# Side-Chain Requirements of a Minibinder for GldH

The surface covered by the binder is a stretch of β-strands and neighbouring loops on the gliding motility lipoprotein GldH from Cryomorphaceae, where hydrophobic side chains lie among charged ones. The binder, a 73-residue miniprotein, meets it with strands and a helix. Every structure and outcome described here is computed; none has been measured.

Target sequence: MKHLILFLITITAGINGCSQIGYTAYQKIEGLDVSTKWGKARDADGTKKPALLLAFENTNNYPVSYSFDILLYYEGLLRESGRIEDVCLDGLKSSVGKLNGIYFIPEKFTEEQLKNSDFNFVLEEIQVVKIAQCIDEEEIPQE

Starting binder: MSELLEVIEVTKEINGKEYDVGKIWAFKRGNGIYAILKIYIDDDEELIRNREEIRRYVRRLARRLRRRLRREQ

Each step makes one swap in the parent sequence, the best binder so far, and is judged against it.

## 1. Ile48Gln

Binder Ile48, in the helix, has no lasting contact with the target. With glutamine here, predicted binding is weaker, and the complex has no reliable arrangement. No lost contact accounts for this.

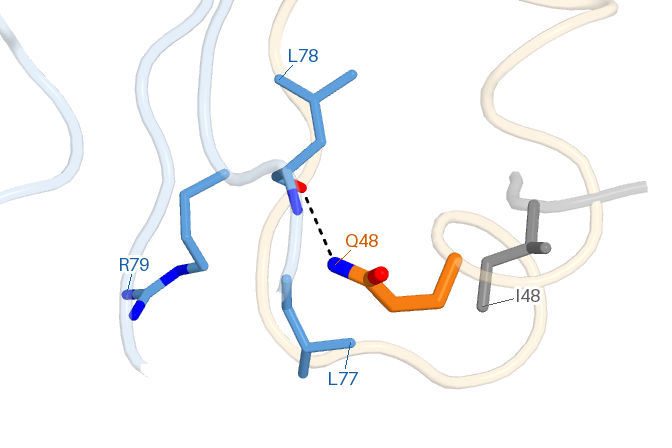
Ile48Gln near target Leu77, Leu78 and Arg79, with the old side chain gray, the new one orange and target residues blue. Each close-up shows one of several predicted models, with close polar atoms joined by dashes; the text goes by what most predictions agree on, which may be fewer bonds.

## 2. Ile39Thr

In the binder's third strand, Ile39 pairs its backbone with target Ser81. The threonine variant scores below the parent in the prediction and cannot be docked with confidence. Threonine offers the same backbone groups, so the larger hydrophobic side chain may be needed to hold the strand in place.

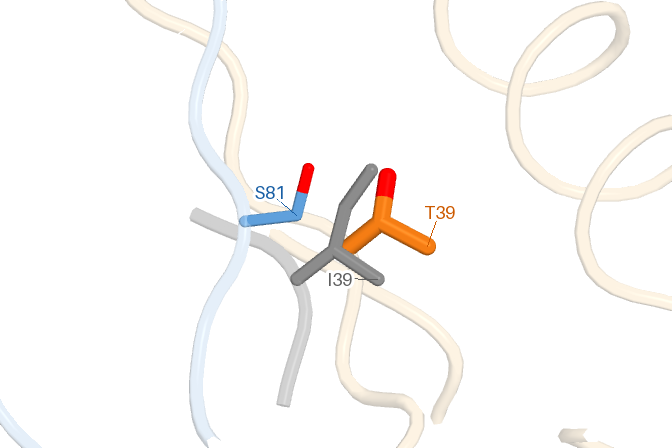
Ile39Thr beside target Ser81.

## 3. Arg59Pro

Arg59, on the binder's helix, forms a salt bridge with target Glu85 and rests against Arg83 despite their like charges. Proline brings a large predicted loss, leaving the binder's placement uncertain. It cannot make the salt bridge and, lacking an amide hydrogen, probably disrupts the helix too.

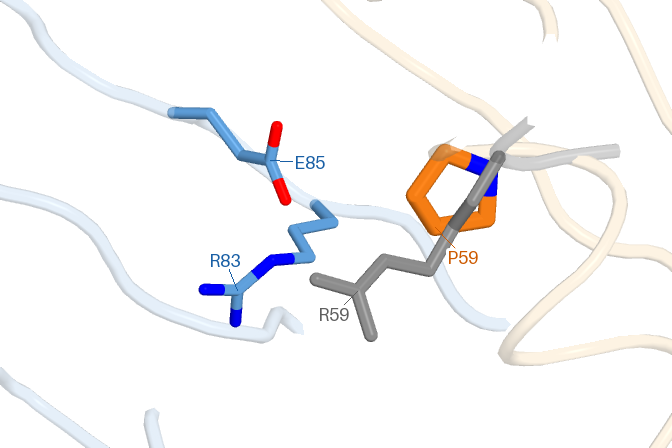
Arg59Pro with target Arg83 and Glu85.

## 4. Ile36Leu

Binder Ile36 lies against target Ile84 and Phe104 from the third strand. Leucine is predicted to impair binding. It keeps Ile84 but loses Phe104, while binder Arg29 gains a hydrogen bond to the backbone of target Asn100. Since the two side chains are isomers, shape appears to matter here.

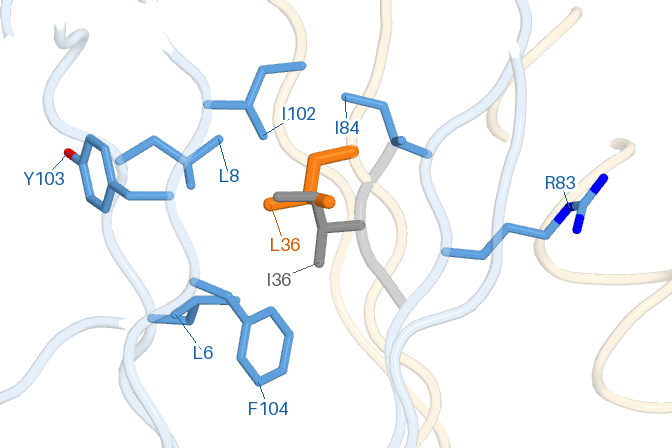
Ile36Leu among target residues including Ile84, Ile102 and Phe104.

## 5. Ala35Asp

Also in the third strand, binder Ala35 only grazes target Arg83 and Ile84. Aspartate comes out behind in the prediction, with no dependable model of the complex. Its charge and poor strand propensity may unsettle this part of the binder.

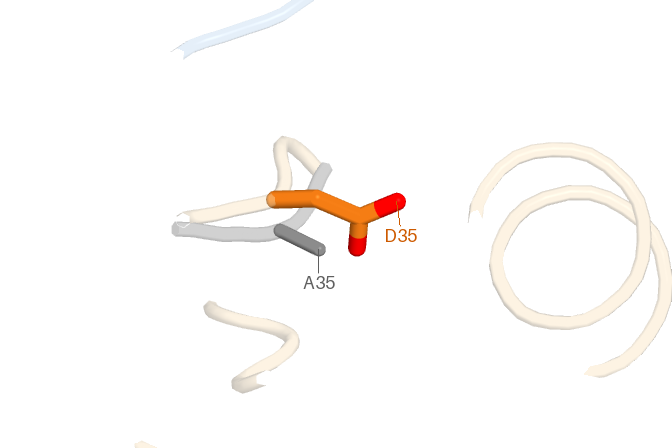
Ala35Asp, with no target residue close enough to be drawn.

## 6. Lys38Phe

Binder Lys38, in the same strand, touches target Phe104 and Glu107, forms a salt bridge with the latter, and hydrogen-bonds to the Ile105 backbone. Predicted binding is weaker with phenylalanine, which retains only Phe104. Binder Lys23, Ile36 and Ile41 also lose contacts, suggesting that lysine's polar tip helps seat the whole sheet.

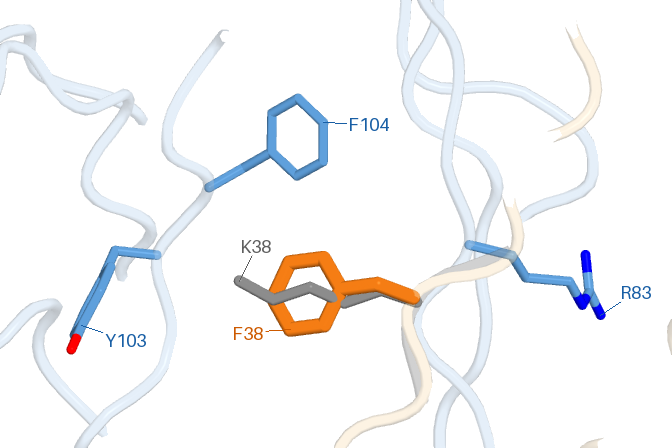
Lys38Phe with target Arg83, Tyr103 and Phe104, the old binder overlaid on the new pose.

## 7. Ala35Trp

Tryptophan now replaces binder Ala35, at the fringe of target Arg83 and Ile84. The result is a predicted loss. The ring merely brushes those residues and Glu85, and a new salt bridge from binder Asp42 to target Lys108 does not compensate. Taken with the aspartate result, this suggests a preference for a small, neutral residue.

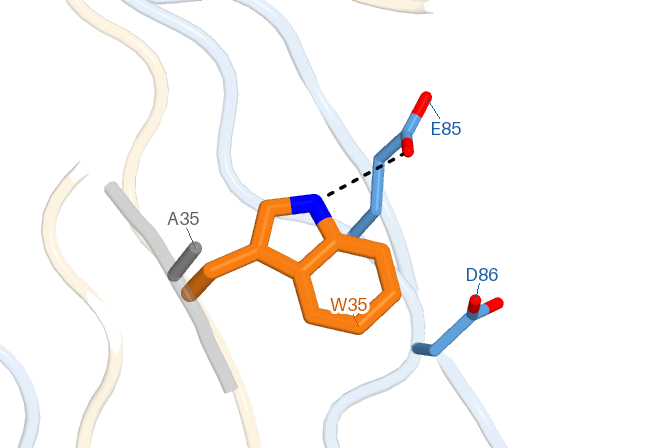
Ala35Trp near target Glu85 and Asp86.

## 8. Trp25Lys

From the binder's second strand, Trp25 covers target Asp43 and Ile105. Lysine scores below the parent, and the prediction no longer settles on a binding mode. A flexible, charged chain is probably a poor substitute for the broad ring, even with an aspartate nearby.

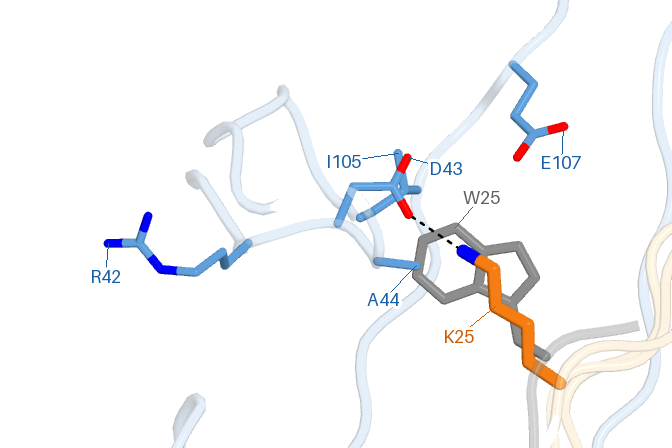
Trp25Lys with target residues including Asp43, Ala44 and Ile105.

## 9. Ser2Pro

Ser2, in the binder's N-terminal loop, makes a backbone hydrogen bond with target Leu99. Proline leaves predicted binding essentially unchanged, and the parent stays. The new ring touches target Gly101 instead, and binder Arg29 bonds to the Cys88 and Asn100 backbones, while binder Trp25 loses target Asp43. These shifts may roughly cancel.

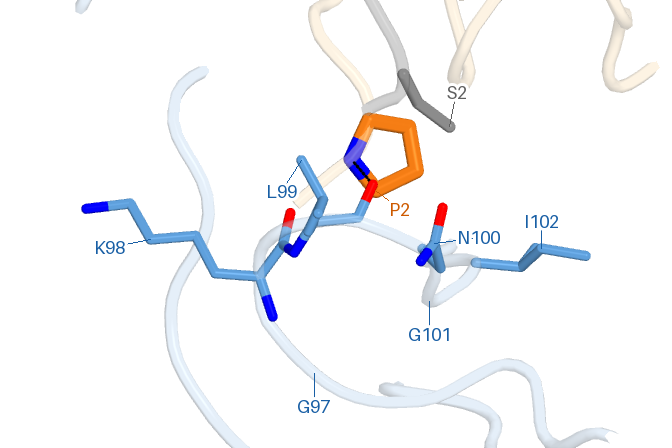
Ser2Pro beside the target segment from Gly97 to Ile102.

## 10. Leu4Ile

Leu4, in the binder's first strand, makes no persistent target contact. Isoleucine produces a large predicted gain, and this variant becomes the parent sequence.

Ile4 has no steady contact either, but binder Met1 gains a backbone hydrogen bond with target Lys98, Phe27 reaches target Ile84, and Arg29 bonds to the target's Cys88 backbone. The effect is presumably indirect: β-branched isoleucine favors strands and may position the N-terminus and adjacent sheet better.

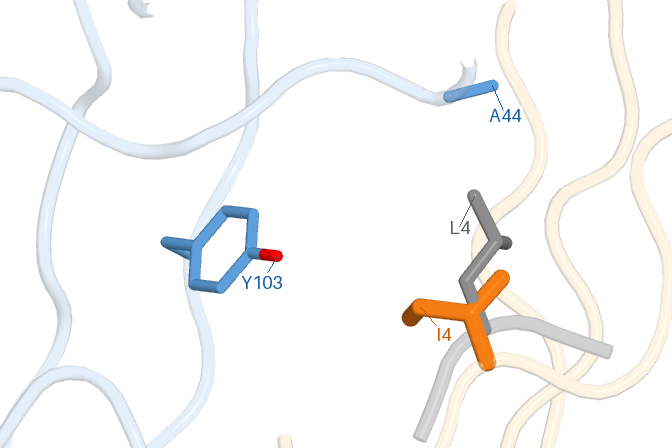
Leu4Ile with target Ala44 and Tyr103.

## 11. Ile48Gln

Glutamine is tried in the new parent, where helical Ile48 still has no regular target partner. Predicted binding is much weaker. Gln48 touches target Leu77 and hydrogen-bonds to the Leu78 backbone, and binder Tyr40 and Arg66 gain polar contacts. However, binder Met1 loses its backbone bonds to target Lys98, Leu99 and Gly101, which may outweigh those additions.

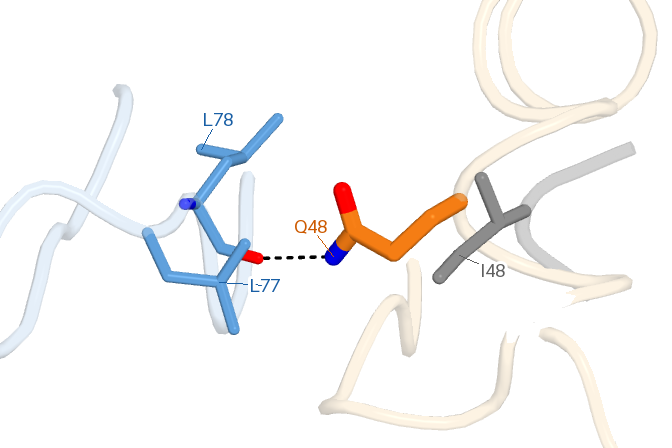
Ile48Gln beside target Leu77 and Leu78.

## 12. Ile41Leu

In the third strand, binder Ile41 sits against target Leu78 and Arg79 and pairs with the Arg79 backbone. Leucine ties with the parent in the prediction and is not kept. All these contacts survive, so this site seems less particular about branching than position 36.

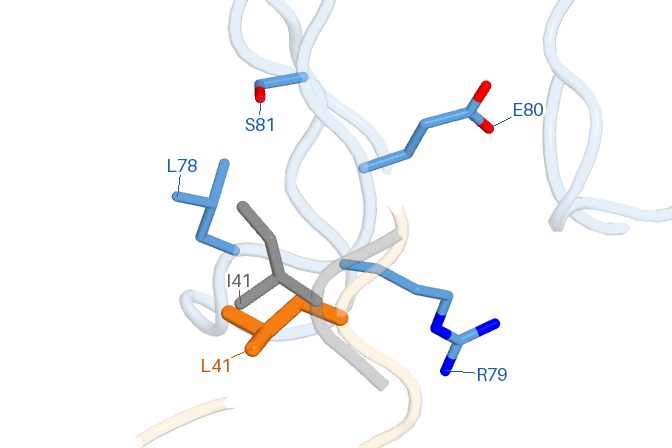
Ile41Leu along target Leu78 to Ser81.

## 13. Tyr34Ser

In the current parent, third-strand Tyr34 lies over target Asp86 and Val87. Serine is predicted to impair binding severely. It hardly reaches either residue; binder Phe27 also loses target Ile84, and Arg29 its bond to target Cys88. New packing by binder Arg29 and Ile36 apparently cannot replace the ring.

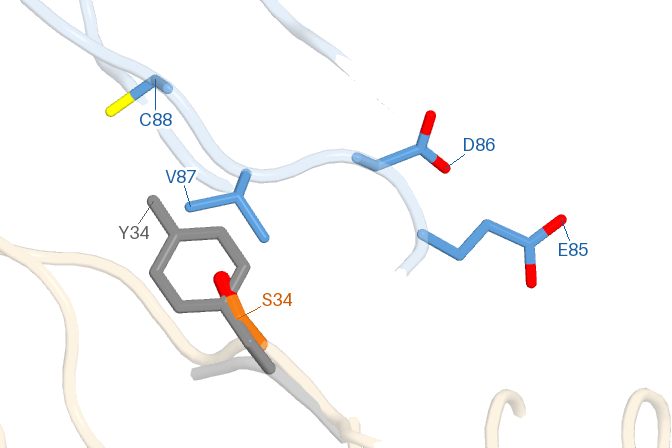
Tyr34Ser with target Glu85, Asp86, Val87 and Cys88.

## 14. Met1Phe

Binder Met1 forms backbone hydrogen bonds with target Lys98, Leu99 and Gly101 and nestles against Ile102 and Tyr103. Phenylalanine comes out behind in the prediction. It preserves these contacts, and binder Arg70 adds one with target Glu138, so the contacts do not explain the loss.

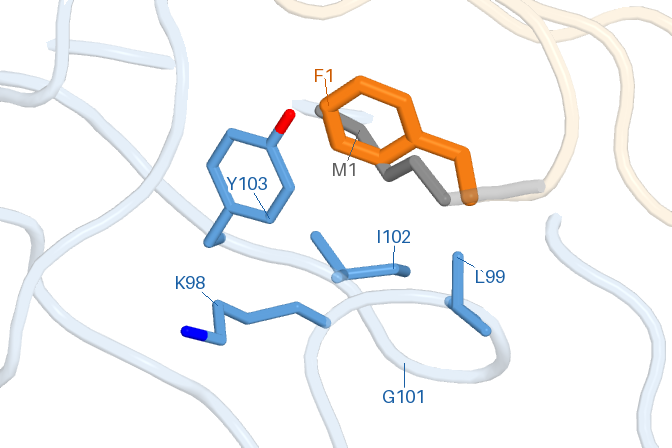
Met1Phe with target Lys98, Leu99, Gly101, Ile102 and Tyr103.

## 15. Tyr34Arg

Arginine next replaces binder Tyr34, the ring over target Asp86 and Val87. This variant scores far below the parent, and its predicted position on the target is unreliable. As both a small polar residue and a long charged one fare badly, the site probably needs aromatic packing.

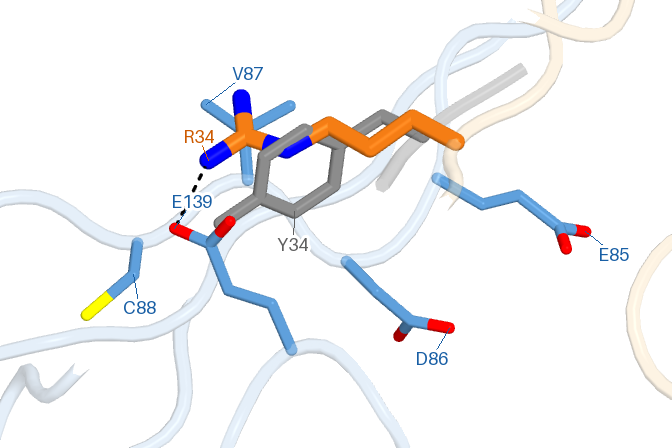
Tyr34Arg near target residues including Asp86, Val87 and Glu139.

## 16. Met1Trp

Tryptophan takes the place of binder Met1, which bonds to the target loop around Leu99 and touches Ile102 and Tyr103. The predicted loss is large. Trp1 contacts only Leu99 and lacks the backbone bonds, while binder Phe27 and Ile36 move onto target Ile102. Flexible methionine seems to fit better than either ring, with the bulkier one dislodging the terminus.

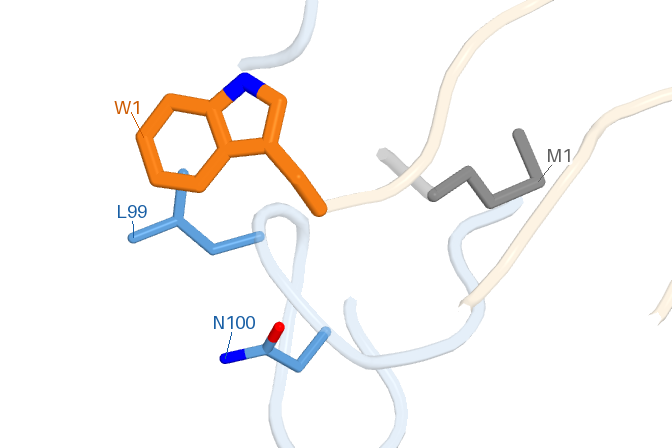
Met1Trp with target Leu99 and Asn100, the old binder overlaid on the new pose.

## 17. Leu37Gln

Third-strand Leu37 meets target Arg83 through both packing and a backbone hydrogen bond. Glutamine is predicted to improve binding and is carried into the parent sequence.

Gln37 keeps both interactions, and binder Ile36 and Arg59 gain packing on target Ile84 and Glu85, respectively. Binder Arg55 loses its salt bridge to target Asp69, but also its close approach to the like-charged Arg83. That relief, together with a polar side chain in charged surroundings, may explain the gain.

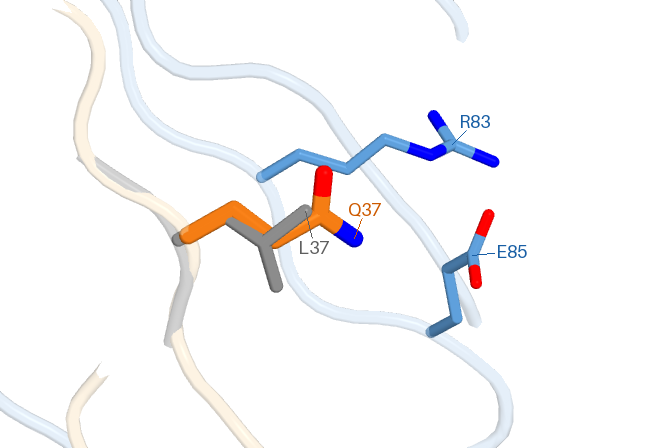
Leu37Gln with target Arg83 and Glu85.

## 18. Asn31Glu

Asn31, in a binder loop, skims target Asp136. Glutamate makes no real difference to predicted binding and is not adopted. It finds no stable partner, consistent with a peripheral position.

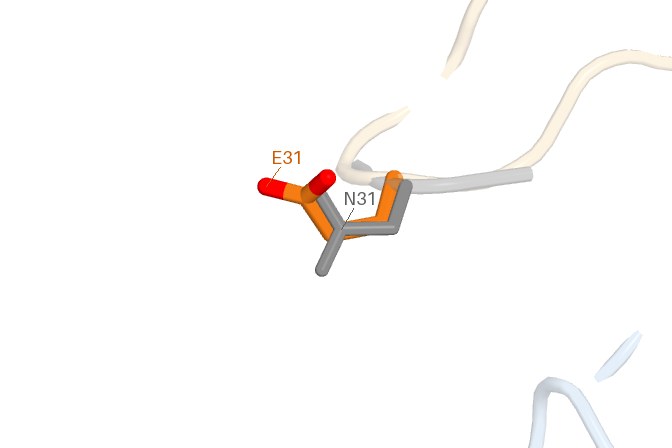
Asn31Glu, with no target residue near enough to appear.

## 19. Ile48Gln

The helix swap is repeated in the parent carrying Ile4 and Gln37, where Ile48 again has no steady target contact. The prediction puts the two level, so isoleucine stays. Gln48 bonds to the target's Leu78 backbone, binder Asp42 pairs with target Arg79, and Arg66 forms a salt bridge with target Asp86, while Ser2 loses its bond to target Leu99. The cost of this swap evidently depends on the surrounding sequence, perhaps on how well the N-terminus stays attached.

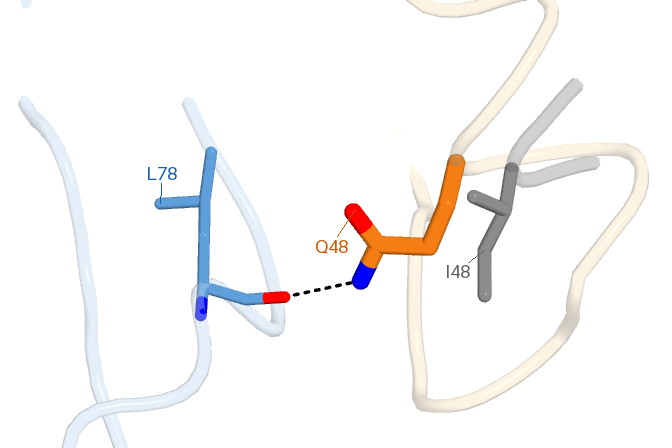
Ile48Gln beside target Leu78.

## What the target asks of a binder

The best design, from step 17, combines Leu4Ile and Leu37Gln and scores far above the start, with a confidently predicted interface.

Final binder: MSEILEVIEVTKEINGKEYDVGKIWAFKRGNGIYAIQKIYIDDDEELIRNREEIRRYVRRLARRLRRRLRREQ

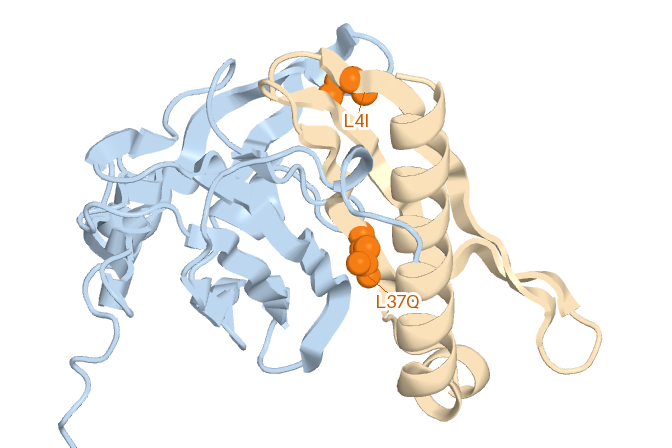
The final complex, with the target pale blue, the binder pale orange and the side chains that differ from the start as orange spheres.

The predictions favor a binder that pairs a strand, through positions 37, 39 and 41, with target Arg83, Ser81 and Arg79, and attaches its N-terminus to the loop around target Leu99. Methionine suits position 1, supported indirectly by isoleucine at 4. Packing is best served by the aromatic Trp25 and Tyr34 and by Ile36 against target Ile84 and Phe104. Isoleucine is preferred to threonine at 39, whereas 41 accepts leucine as well. Among polar residues, the models favor glutamine at 37, Lys38 facing target Glu107 and Arg59 facing target Glu85.

They disfavor aromatic rings at 1 and 38, removal of the rings at 25 and 34, aspartate or tryptophan at 35, and proline at 59 in the helix. Glutamine at 48 is neutral at best, even when it adds a hydrogen bond to the target.